# Reading a nanobody interface, one design at a time

The target is the carph-isopro domain-containing protein from Sphingomonadaceae; the sequence used here may be one domain of a longer protein. The binder is a nanobody, a single antibody domain that usually grips with three loops, CDR1, CDR2 and CDR3.

Target sequence: MSIRAVITECGGITALSRELGHRNPSTVQGWWDRETIPARWQRAVLAVCIKLGVKVDPLDLMPEEQAA

Starting nanobody sequence: QVQLQESGGGLVQAGGSLRLSCAASGNSISSYAVGWYRQAPGKERELVASIIDERLIAYADSVKGRFTISRDNAKNTVYLQMNSLKPEDTAVYYCAARPIRYPSGSSHAFDGYEYWGQGTQVTVSS

The predicted pose of the binder on its target:
Amino acid sequence: MSIRAVITECGGITALSRELGHRNPSTVQGWWDRETIPARWQRAVLAVCIKLGVKVDPLDLMPEEQAA
Amino acid sequence: QVQLQESGGGLVQAGGSLRLSCAASGNSISSYAVGWYRQAPGKERELVASIIDERLIAYADSVKGRFTISRDNAKNTVYLQMNSLKPEDTAVYYCAARPIRYPSGSSHAFDGYEYWGQGTQVTVSS
Repeated sequence: MSIRAVITECGGITALSRELGHRNPSTVQGWWDRETIPARWQRAVLAVCIKLGVKVDPLDLMPEEQAA
Repeated sequence: QVQLQESGGGLVQAGGSLRLSCAASGNSISSYAVGWYRQAPGKERELVASIIDERLIAYADSVKGRFTISRDNAKNTVYLQMNSLKPEDTAVYYCAARPIRYPSGSSHAFDGYEYWGQGTQVTVSS
């Protein structure tokens, strides 16, 4: 499962940005481009996925070991 | 298809508790993401709590620590335990279900349906 697939299922860059309370999609666009959701946003993204009925393993929000 | 029926609403004093039930029929509730919503007069309907399974639960900030969503697959029922109720919790409460979706390619297996119960009134007096 990829970060881009998660963002797509949560409605895409613009819709996910709105669900997270961001005024500008550029933050989620950056996550899309880098294929990484920062640790401080992972719980909020998971909550949006749950609201939308998108089943995401919390560990899958951390592809690419975040402690290099 | 799934049909949903809410129960457990009523009048309660502030600080009291109620347990709402959302009984499912026609399909297994475990195939659905289930949410509790509420709508107070003059306000937009808002999500209160959602469950996909016991590890994937989300709450609105206004109810965290007071409300608990849970699921009993044997009874095909989702519950909302509401503790420390406030007058601001007064609303019609609805349960809704939608098929669980996965981020992989299999996520395109269904048209996105959303199934709603009839609603149950919760009134919290001060």

No laboratory measurements stand behind this post: the structures and the binding outcomes are all computed. Residues are numbered sequentially along each chain, so the nanobody numbers will not match standard antibody schemes.

The site on the target is mostly greasy. It includes Met1, Ala5, Val6, Leu46, Ala47, Ile50, Leu52, Val54, Val56 and Pro58, with charged Glu9, Lys51 and Lys55 among them. In the starting model, the binder's CDR2 covers Ile50 and Lys55, while its CDR3 reaches from Glu9 to the Val54 and Val56 loop.

Each design below changes the running best, which at first is the starting nanobody. Changes are carried forward only if the new design is predicted to bind better; otherwise they are all dropped.

## I52L, L56S and H108Y

In this model, combining I52L and L56S in CDR2 with H108Y in CDR3 appeared to leave the binder much worse at binding the target. Ile52 had rested against the target's Ile50, Gly53 and Lys55, and Leu56 against Leu46, Ile50, Lys55 and Pro58. His108 had no steady contact. The variant could not be placed reliably, so its new contacts are unknown. One likely cost is Ser56, which is small and polar where the target is greasy.

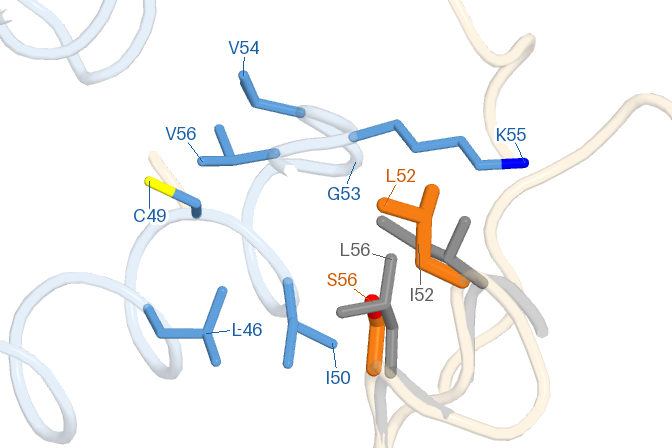
I52L and L56S, with old side chains in gray, new ones in orange and target residues including Leu46, Ile50 and Lys55 in blue, laid onto the earlier design's pose. Only one of the repeated predictions is pictured each time, with dashes for its possible hydrogen bonds; the discussion ignores those that don't recur across predictions.

## I52L, L56I, A58Y and H108R

Put simply, I52L, L56I, A58Y and H108R together were predicted to make this binder stick to the target far less tightly. The first three sit in CDR2, the last in CDR3. Ala58 had been a small residue against the target's Ala47 and Ile50, and the much bulkier Tyr may not have fitted there. Leu52 and Ile56 stayed greasy, so lost greasiness cannot be the explanation at those positions. No dependable pose emerged to settle it.

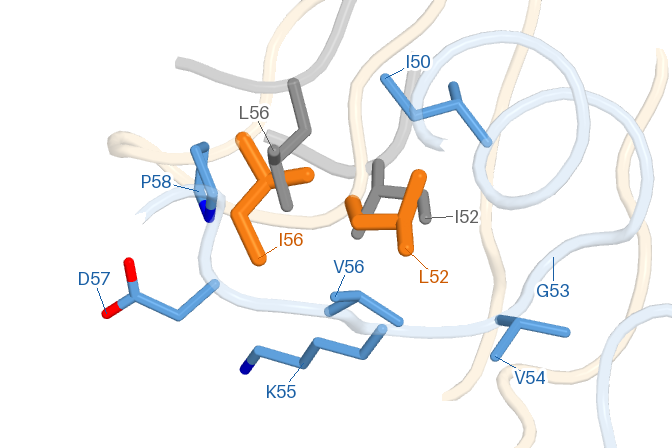
I52L and L56I, with target residues including Ile50, Lys55 and Pro58.

## S50E, L56F and Y102E

The affinity of the variant with S50E, L56F and Y102E was estimated to be far lower than that of the running best. Ser50 and Leu56 in CDR2 had both touched the target's Ile50, and Tyr102 in CDR3 had lain against Lys55. An acid at 102 might have attracted that lysine, but the swap also gave up an aromatic surface. Glu50 probably suited its greasy neighbor poorly. The model offered no trustworthy view of the new contacts.

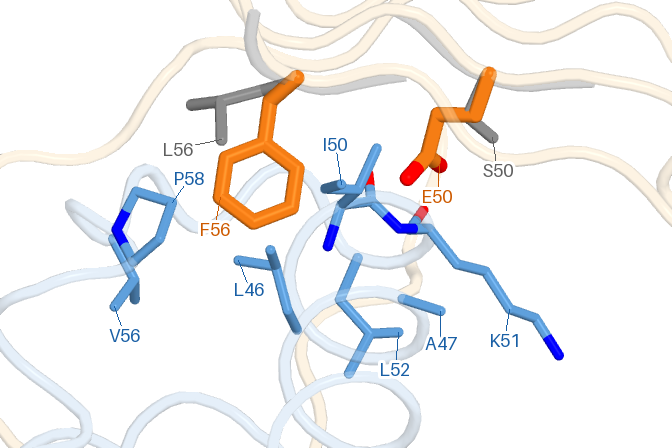
S50E and L56F laid onto the earlier design's pose, with target residues including Leu46, Ile50 and Pro58.

## I52Q, P99V and R101E

Here's what I52Q, P99V and R101E were predicted to do to this binder: they lowered its affinity by a wide margin. Arg101 in CDR3 had formed a salt bridge with the target's Glu9, and its side chain had hydrogen-bonded to the backbone of Glu9 and Leu52. Glu101 would set like charge against like, a plausible cause of trouble. In CDR2, Gln52 also put a polar group where Ile52 had met Ile50. Pro99 had made only slight contact with Gly53. The new arrangement remained unresolved.

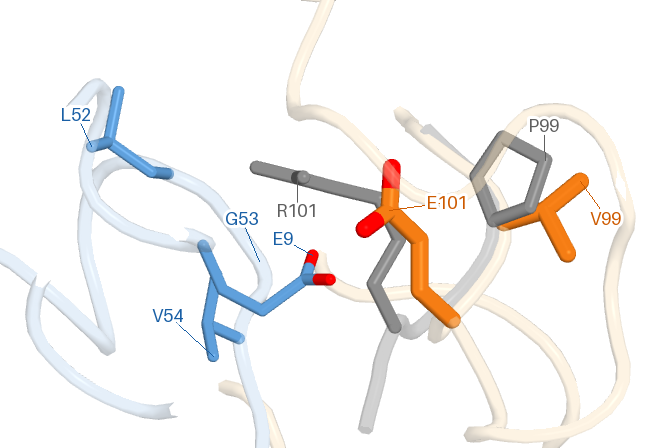
P99V and R101E laid onto the earlier design's pose, with target residues Glu9, Leu52, Gly53 and Val54.

## S50D, D53R, P103R and S107R

Should the binder carry S50D, D53R, P103R and S107R, its affinity for the target was predicted to fall sharply. Asp53 in CDR2 had made a salt bridge with the target's Lys55; Arg53 would probably repel that lysine instead. In CDR3, Pro103 had nestled among Met1, Ala5, Val6, Val54 and Val56, and Ser107 had brushed Glu9. Ser50 had touched Ile50. With four changes at once and no clear pose, the blame cannot be divided.

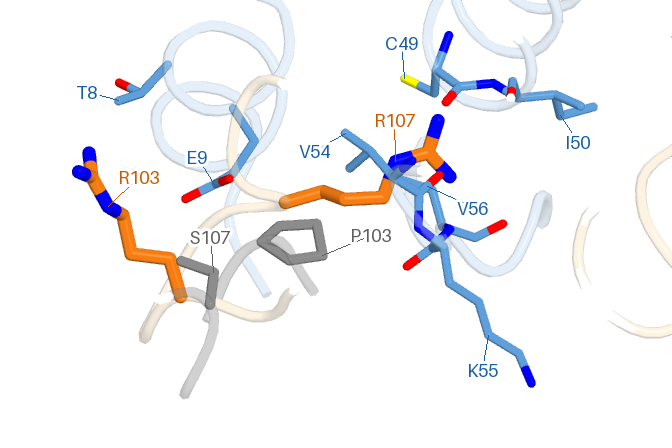
P103R and S107R laid onto the earlier design's pose, with target residues including Glu9, Val54 and Val56.

## S50G, P103A and S107T

In terms of binding the target, S50G, P103A and S107T presumably made the binder far inferior to the running best. The old contacts were Ser50 on the target's Ile50, Pro103 in the greasy pocket around Val6 and Val54, and a light touch between Ser107 and Glu9. Ala103 was still nonpolar but smaller, so it may have filled that pocket less well. The variant's own contacts could not be modelled with confidence.

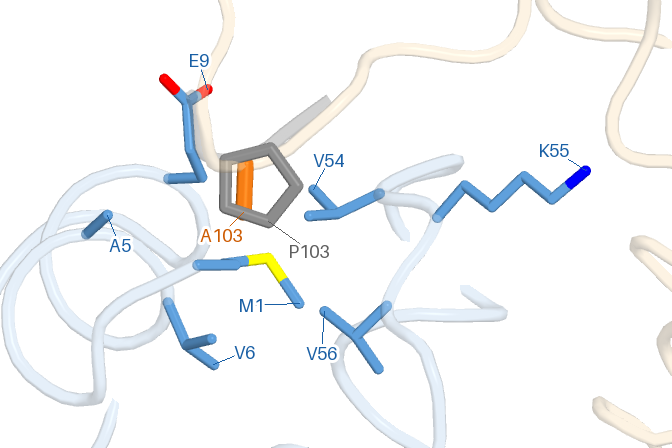
P103A, with target residues including Met1, Val6, Val54 and Val56.

## I52W, P103Y and S107K

In this model, I52W in CDR2 with P103Y and S107K in CDR3 appeared to leave the binder much worse at binding the target. Ile52 and Pro103 had both sat against greasy parts of the target, and each was replaced by a far larger aromatic residue. Crowding is a reasonable suspicion. Lys107 carried a charge opposite to that of nearby Glu9, yet any attraction did not rescue the design. Its contacts stayed undetermined.

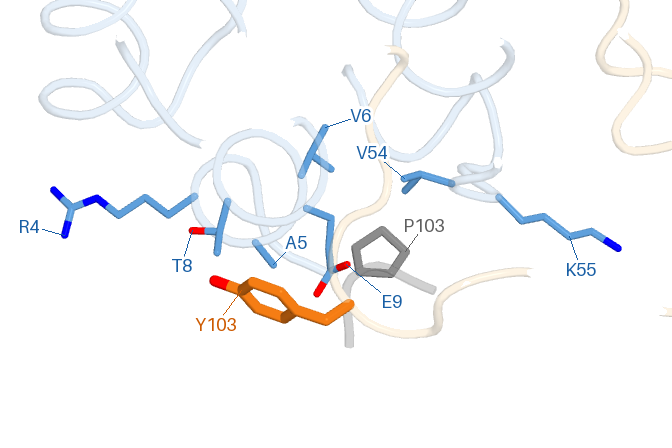
P103Y laid onto the earlier design's pose, with target residues including Val6, Glu9, Val54 and Lys55.

## A58Y, R98H and R101T

Put simply, A58Y, R98H and R101T were predicted to make this binder stick to the target far less tightly. Ala58 in CDR2 had met the target's Ala47 and Ile50. In CDR3, Arg98 had only grazed Lys51, Leu52 and Gly53, while Arg101 had held Glu9 through a salt bridge. Thr101 has no charge, so that salt bridge could not form. Whether this or the bulk of Tyr58 mattered more is unknown, as no usable pose was found.

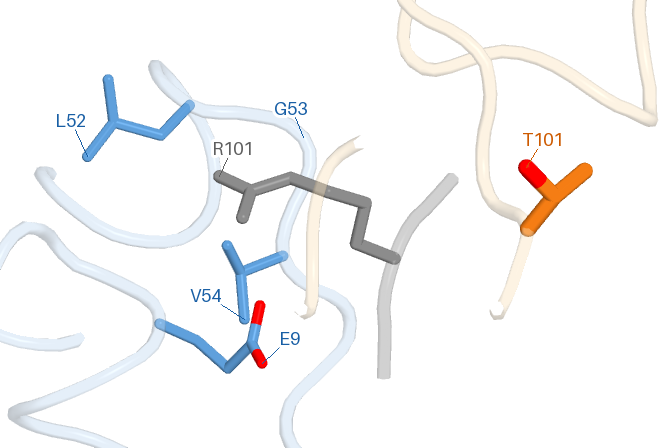
R101T laid onto the earlier design's pose, with target residues Glu9, Leu52, Gly53 and Val54.

## I51V, I52L and S107G

The affinity of the variant with I51V, I52L and S107G was estimated to be lower than that of the running best, a plain drop rather than a large one. Ile51 and Ser107 had barely met the target, at Ile50 and Glu9 respectively. Ile52 had the fuller contact, with Ile50, Gly53 and Lys55. Leu is as greasy and about as large as Ile but differently shaped, so shape may matter at 52. The pose was too uncertain to confirm it.

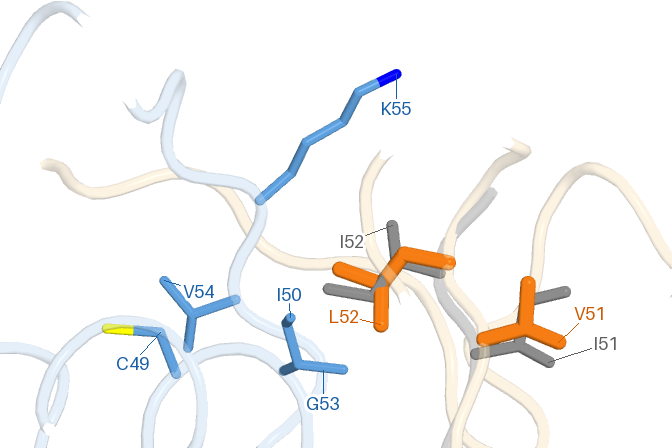
I51V and I52L, with target residues including Cys49, Ile50, Gly53 and Lys55.

## I52Y, A58V, I100W and P103L

Here's what I52Y, A58V, I100W and P103L were predicted to do to this binder: they lowered its affinity by a wide margin. All four positions had been in contact: 52 and 58 in CDR2 with the target's Ile50, Ile100 in CDR3 with Lys55, and Pro103 with the Val54 and Val56 loop. Every replacement was larger than the original, so overcrowding could have contributed. The model did not show where the new side chains would settle.

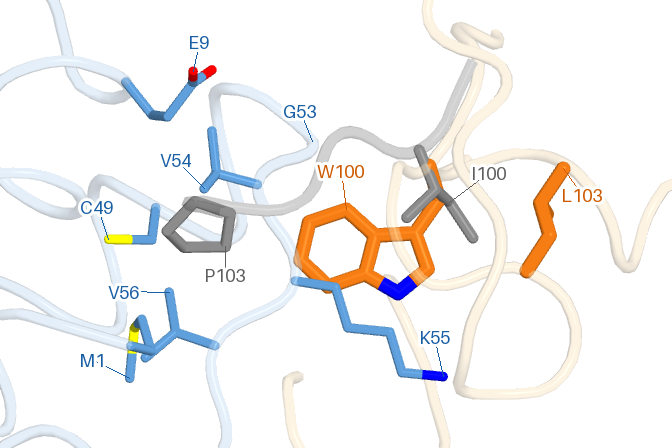
I100W and P103L laid onto the earlier design's pose, with target residues including Met1, Val54, Lys55 and Val56.

## S50G, R101T, S104G and F110Y

Should the binder carry S50G, R101T, S104G and F110Y, its affinity for the target was predicted to rise substantially. This design became the running best, and all four changes were carried forward.

Gly50 now only grazed the target's Ile50. Thr101 gave up the salt bridge but kept a hydrogen bond to Glu9, along with the backbone pairing to Gly53 and Lys55. Gly104 lightly touched Ala5, and Tyr110, like Phe110 before it, had no steady contact. Elsewhere, Arg98 gained contact with Leu52 and a hydrogen bond to its backbone, while Ala33 lost Gly53. These modest shifts do not fully explain so large a gain. S50G and R101T had each appeared in a failed design, so neither guarantees success.

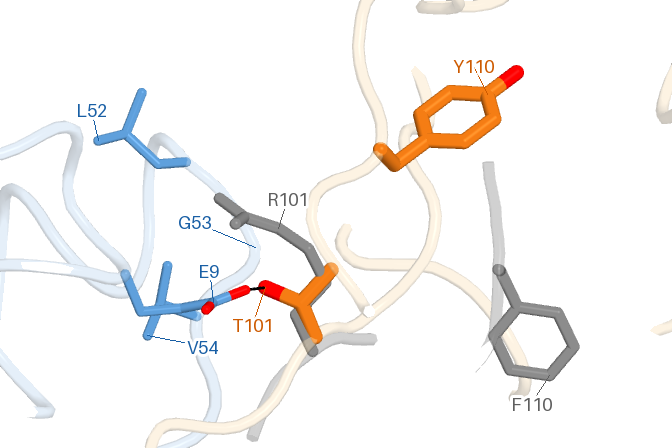
R101T and F110Y, with target residues Glu9, Leu52, Gly53 and Val54.

## G50M, R98V and P103H

In terms of binding the target, G50M, R98V and P103H presumably made the binder far inferior to the running best. Arg98 in CDR3 had hydrogen-bonded to the backbone of the target's Leu52, something the side chain of Val98 cannot do. His103 was also more polar than the proline that had sat in the greasy pocket. Gly50 in CDR2 had made only slight contact with Ile50. No convincing pose was available to weigh these losses.

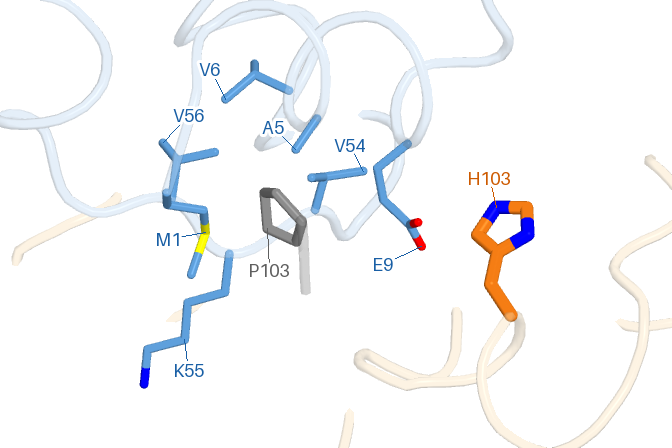
P103H laid onto the earlier design's pose, with target residues including Met1, Val6, Val54 and Val56.

## I52V, L56Y and P99T

In this model, I52V and L56Y in CDR2 with P99T in CDR3 appeared to leave the binder much worse at binding the target. Ile52 had touched the target's Ile50, Gly53 and Lys55; Val52 was greasy too, but smaller, and may have left a gap. Leu56, by now resting on Ile50 and Lys55, became a bulkier and more polar Tyr. Pro99 had little contact to lose. The new interface could not be seen clearly.

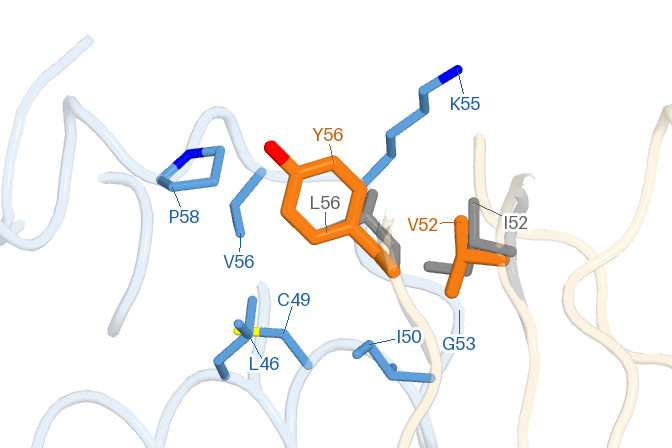
I52V and L56Y laid onto the earlier design's pose, with target residues including Leu46, Ile50, Lys55 and Pro58.

## R98L, I100D and P103I

Put simply, R98L, I100D and P103I, all in CDR3, were predicted to make this binder stick to the target far less tightly. Leu98 could not replace the hydrogen bond from Arg98 to the backbone of the target's Leu52. Asp100 put an acid near Lys55, which sounds favorable, but any attraction did not save the design. Ile103 kept the pocket residue greasy, so polarity is not the problem there. The contacts of the variant are unknown.

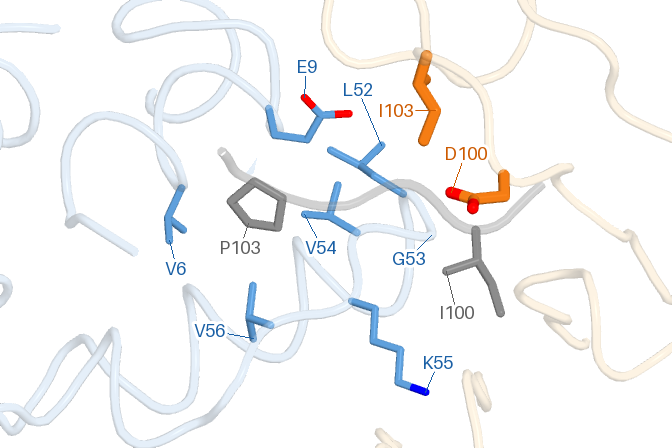
I100D and P103I laid onto the earlier design's pose, with target residues including Leu52, Val54 and Lys55.

## I52L, D53A and G104H

The affinity of the variant with I52L, D53A and G104H was estimated to be far lower than that of the running best. Asp53 in CDR2 had made a salt bridge with the target's Lys55, and uncharged Ala53 could not, which is the clearest likely loss. Ile52 had shared that lysine. In CDR3, Gly104 had only skimmed Ala5 before being replaced by a much larger His. The model could not say how the variant would sit.

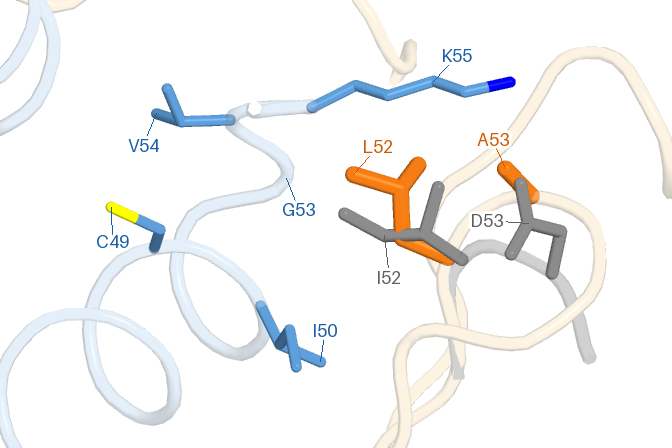
I52L and D53A laid onto the earlier design's pose, with target residues including Ile50, Gly53 and Lys55.

## T101R, P103V and A109Y

Here's what T101R, P103V and A109Y were predicted to do to this binder: they lowered its affinity, plainly but not drastically. This time the contacts were visible. Arg101 regained the salt bridge with the target's Glu9 and kept the backbone pairing to Gly53 and Lys55. Val103, however, touched Ala5, Val6 and Glu9, giving up Met1, Val54 and Val56. Position 109 lost its faint contact with Glu9. The smaller greasy contact at 103 may have outweighed the recovered charge pair.

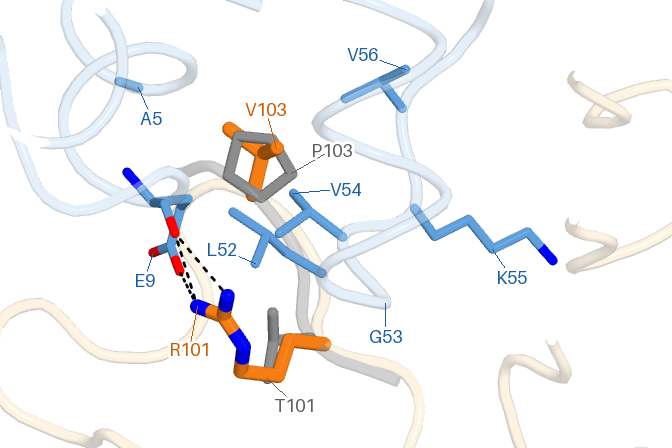
T101R and P103V, with target residues including Ala5, Glu9, Val54 and Val56.

## I52L, L56Y, T101R and A109D

Should the binder carry I52L, L56Y, T101R and A109D, its affinity for the target was predicted to fall sharply. In CDR2, both greasy contacts around the target's Ile50 and Lys55 were altered. In CDR3, Thr101 had hydrogen-bonded to Glu9, and Ala109 had sat at the edge of that same acid. Asp109 would bring a second negative charge close to it, a probable source of repulsion. The resulting pose was not dependable enough to test this.

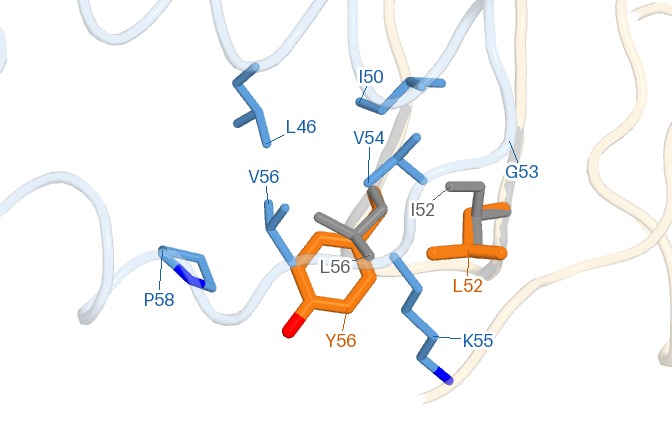
I52L and L56Y laid onto the earlier design's pose, with target residues including Leu46, Ile50, Lys55 and Pro58.

## L56I, T101R, P103V and A109P

In terms of binding the target, L56I, T101R, P103V and A109P presumably made the binder far inferior to the running best. T101R and P103V had already appeared together in a design with a milder predicted loss. Here they came with L56I, which reshaped the greasy contact on the target's Ile50 and Lys55, and A109P, which put a rigid residue beside Glu9. Either addition may have deepened the loss, but the uncertain pose cannot separate them.

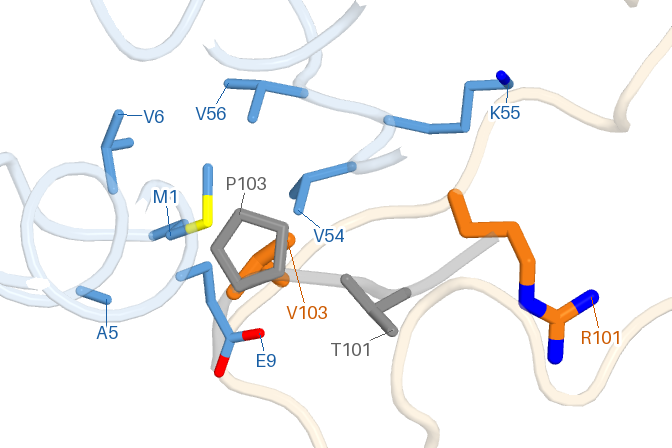
T101R and P103V, with target residues including Val6, Glu9, Val54 and Lys55.

## V34I, A109N and D111G

In this model, V34I in CDR1 with A109N and D111G in CDR3 appeared to leave the binder better at binding the target. It replaced the running best, adding these three changes to the four already carried.

Ile34, like Val34, had no steady contact. Asn109 still only brushed the target's Glu9, and Gly111 now lightly touched Glu9 and Leu52. Among unchanged residues, His108 settled against Glu9 and Tyr110 against Thr8, while the hydrogen bond from Arg98 moved from the backbone of Leu52 to that of Lys51. Removing the negative charge of Asp111 near Glu9 may have helped, though the three changes were never separated.

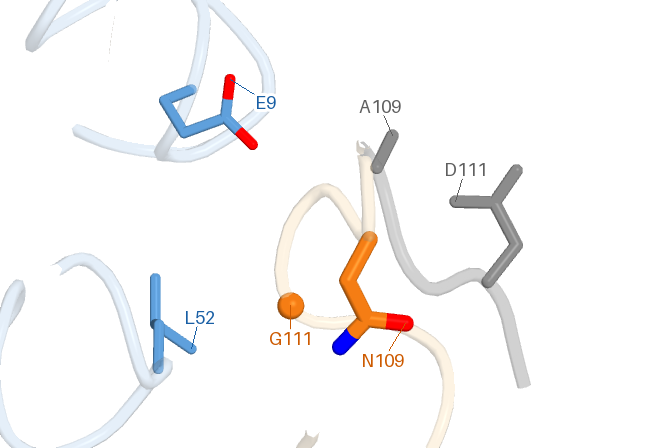
A109N and D111G, with target residues Glu9 and Leu52.

## The final design

This last design is the overall best, predicted to bind far better than the starting nanobody. It carries V34I, S50G, R101T, S104G, A109N, F110Y and D111G. Confidence in its modelled interface is only moderate.

Final nanobody sequence: QVQLQESGGGLVQAGGSLRLSCAASGNSISSYAIGWYRQAPGKERELVAGIIDERLIAYADSVKGRFTISRDNAKNTVYLQMNSLKPEDTAVYYCAARPITYPGGSSHNYGGYEYWGQGTQVTVSS

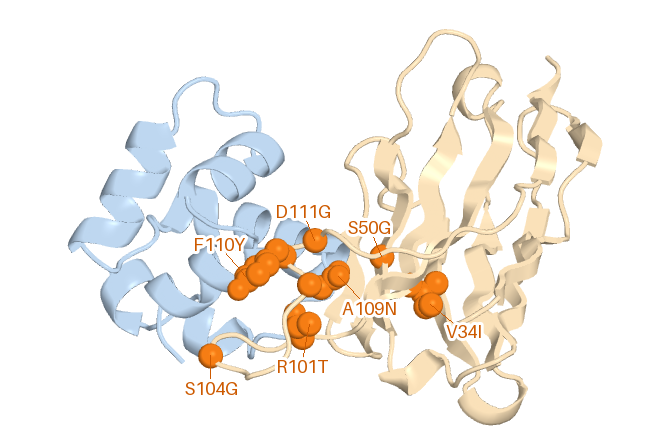
The whole final complex, with the target in pale blue, the binder in pale orange and the side chains that differ from the start as orange spheres.

## What this target wants from a binder

The predictions favor a greasy CDR2 set against the target's Ile50 and Lys55. Ile52 and Leu56 were the best residues found at their positions. Leu, Val, Gln, Trp and Tyr at 52, and Ser, Ile, Phe and Tyr at 56, appeared only in designs that lost ground. Since even close relatives fared badly, shape may count as well as greasiness, but none of these changes was tested alone. Ala58 seems to want to stay small; Tyr and Val both came with large losses.

Between them, Asp53 offers a negative charge to the target's Lys55. Removing that charge or reversing it is best avoided.

In CDR3, Pro103 fills the greasy pocket formed by Met1, Ala5, Val6, Val54 and Val56. Seven different replacements, polar and nonpolar, all came with predicted losses, so proline is the safest choice. Arg98 is worth keeping for its hydrogen bond to the target's backbone, and Ile100 and Tyr102 for their contact with Lys55.

Around the target's Glu9, the predictions favor neutral partners that can hydrogen-bond, such as Thr101 and His108. A salt bridge from Arg101 was workable in the starting design, but restoring it later never accompanied a gain. Additional acids near Glu9 look unwise, and adding positive charge at 107 did not rescue any design.

Finally, some helpful combinations involved residues with little or no direct contact. Their benefit is predicted for the set, not for any single member, so testing them one by one would be the natural next step.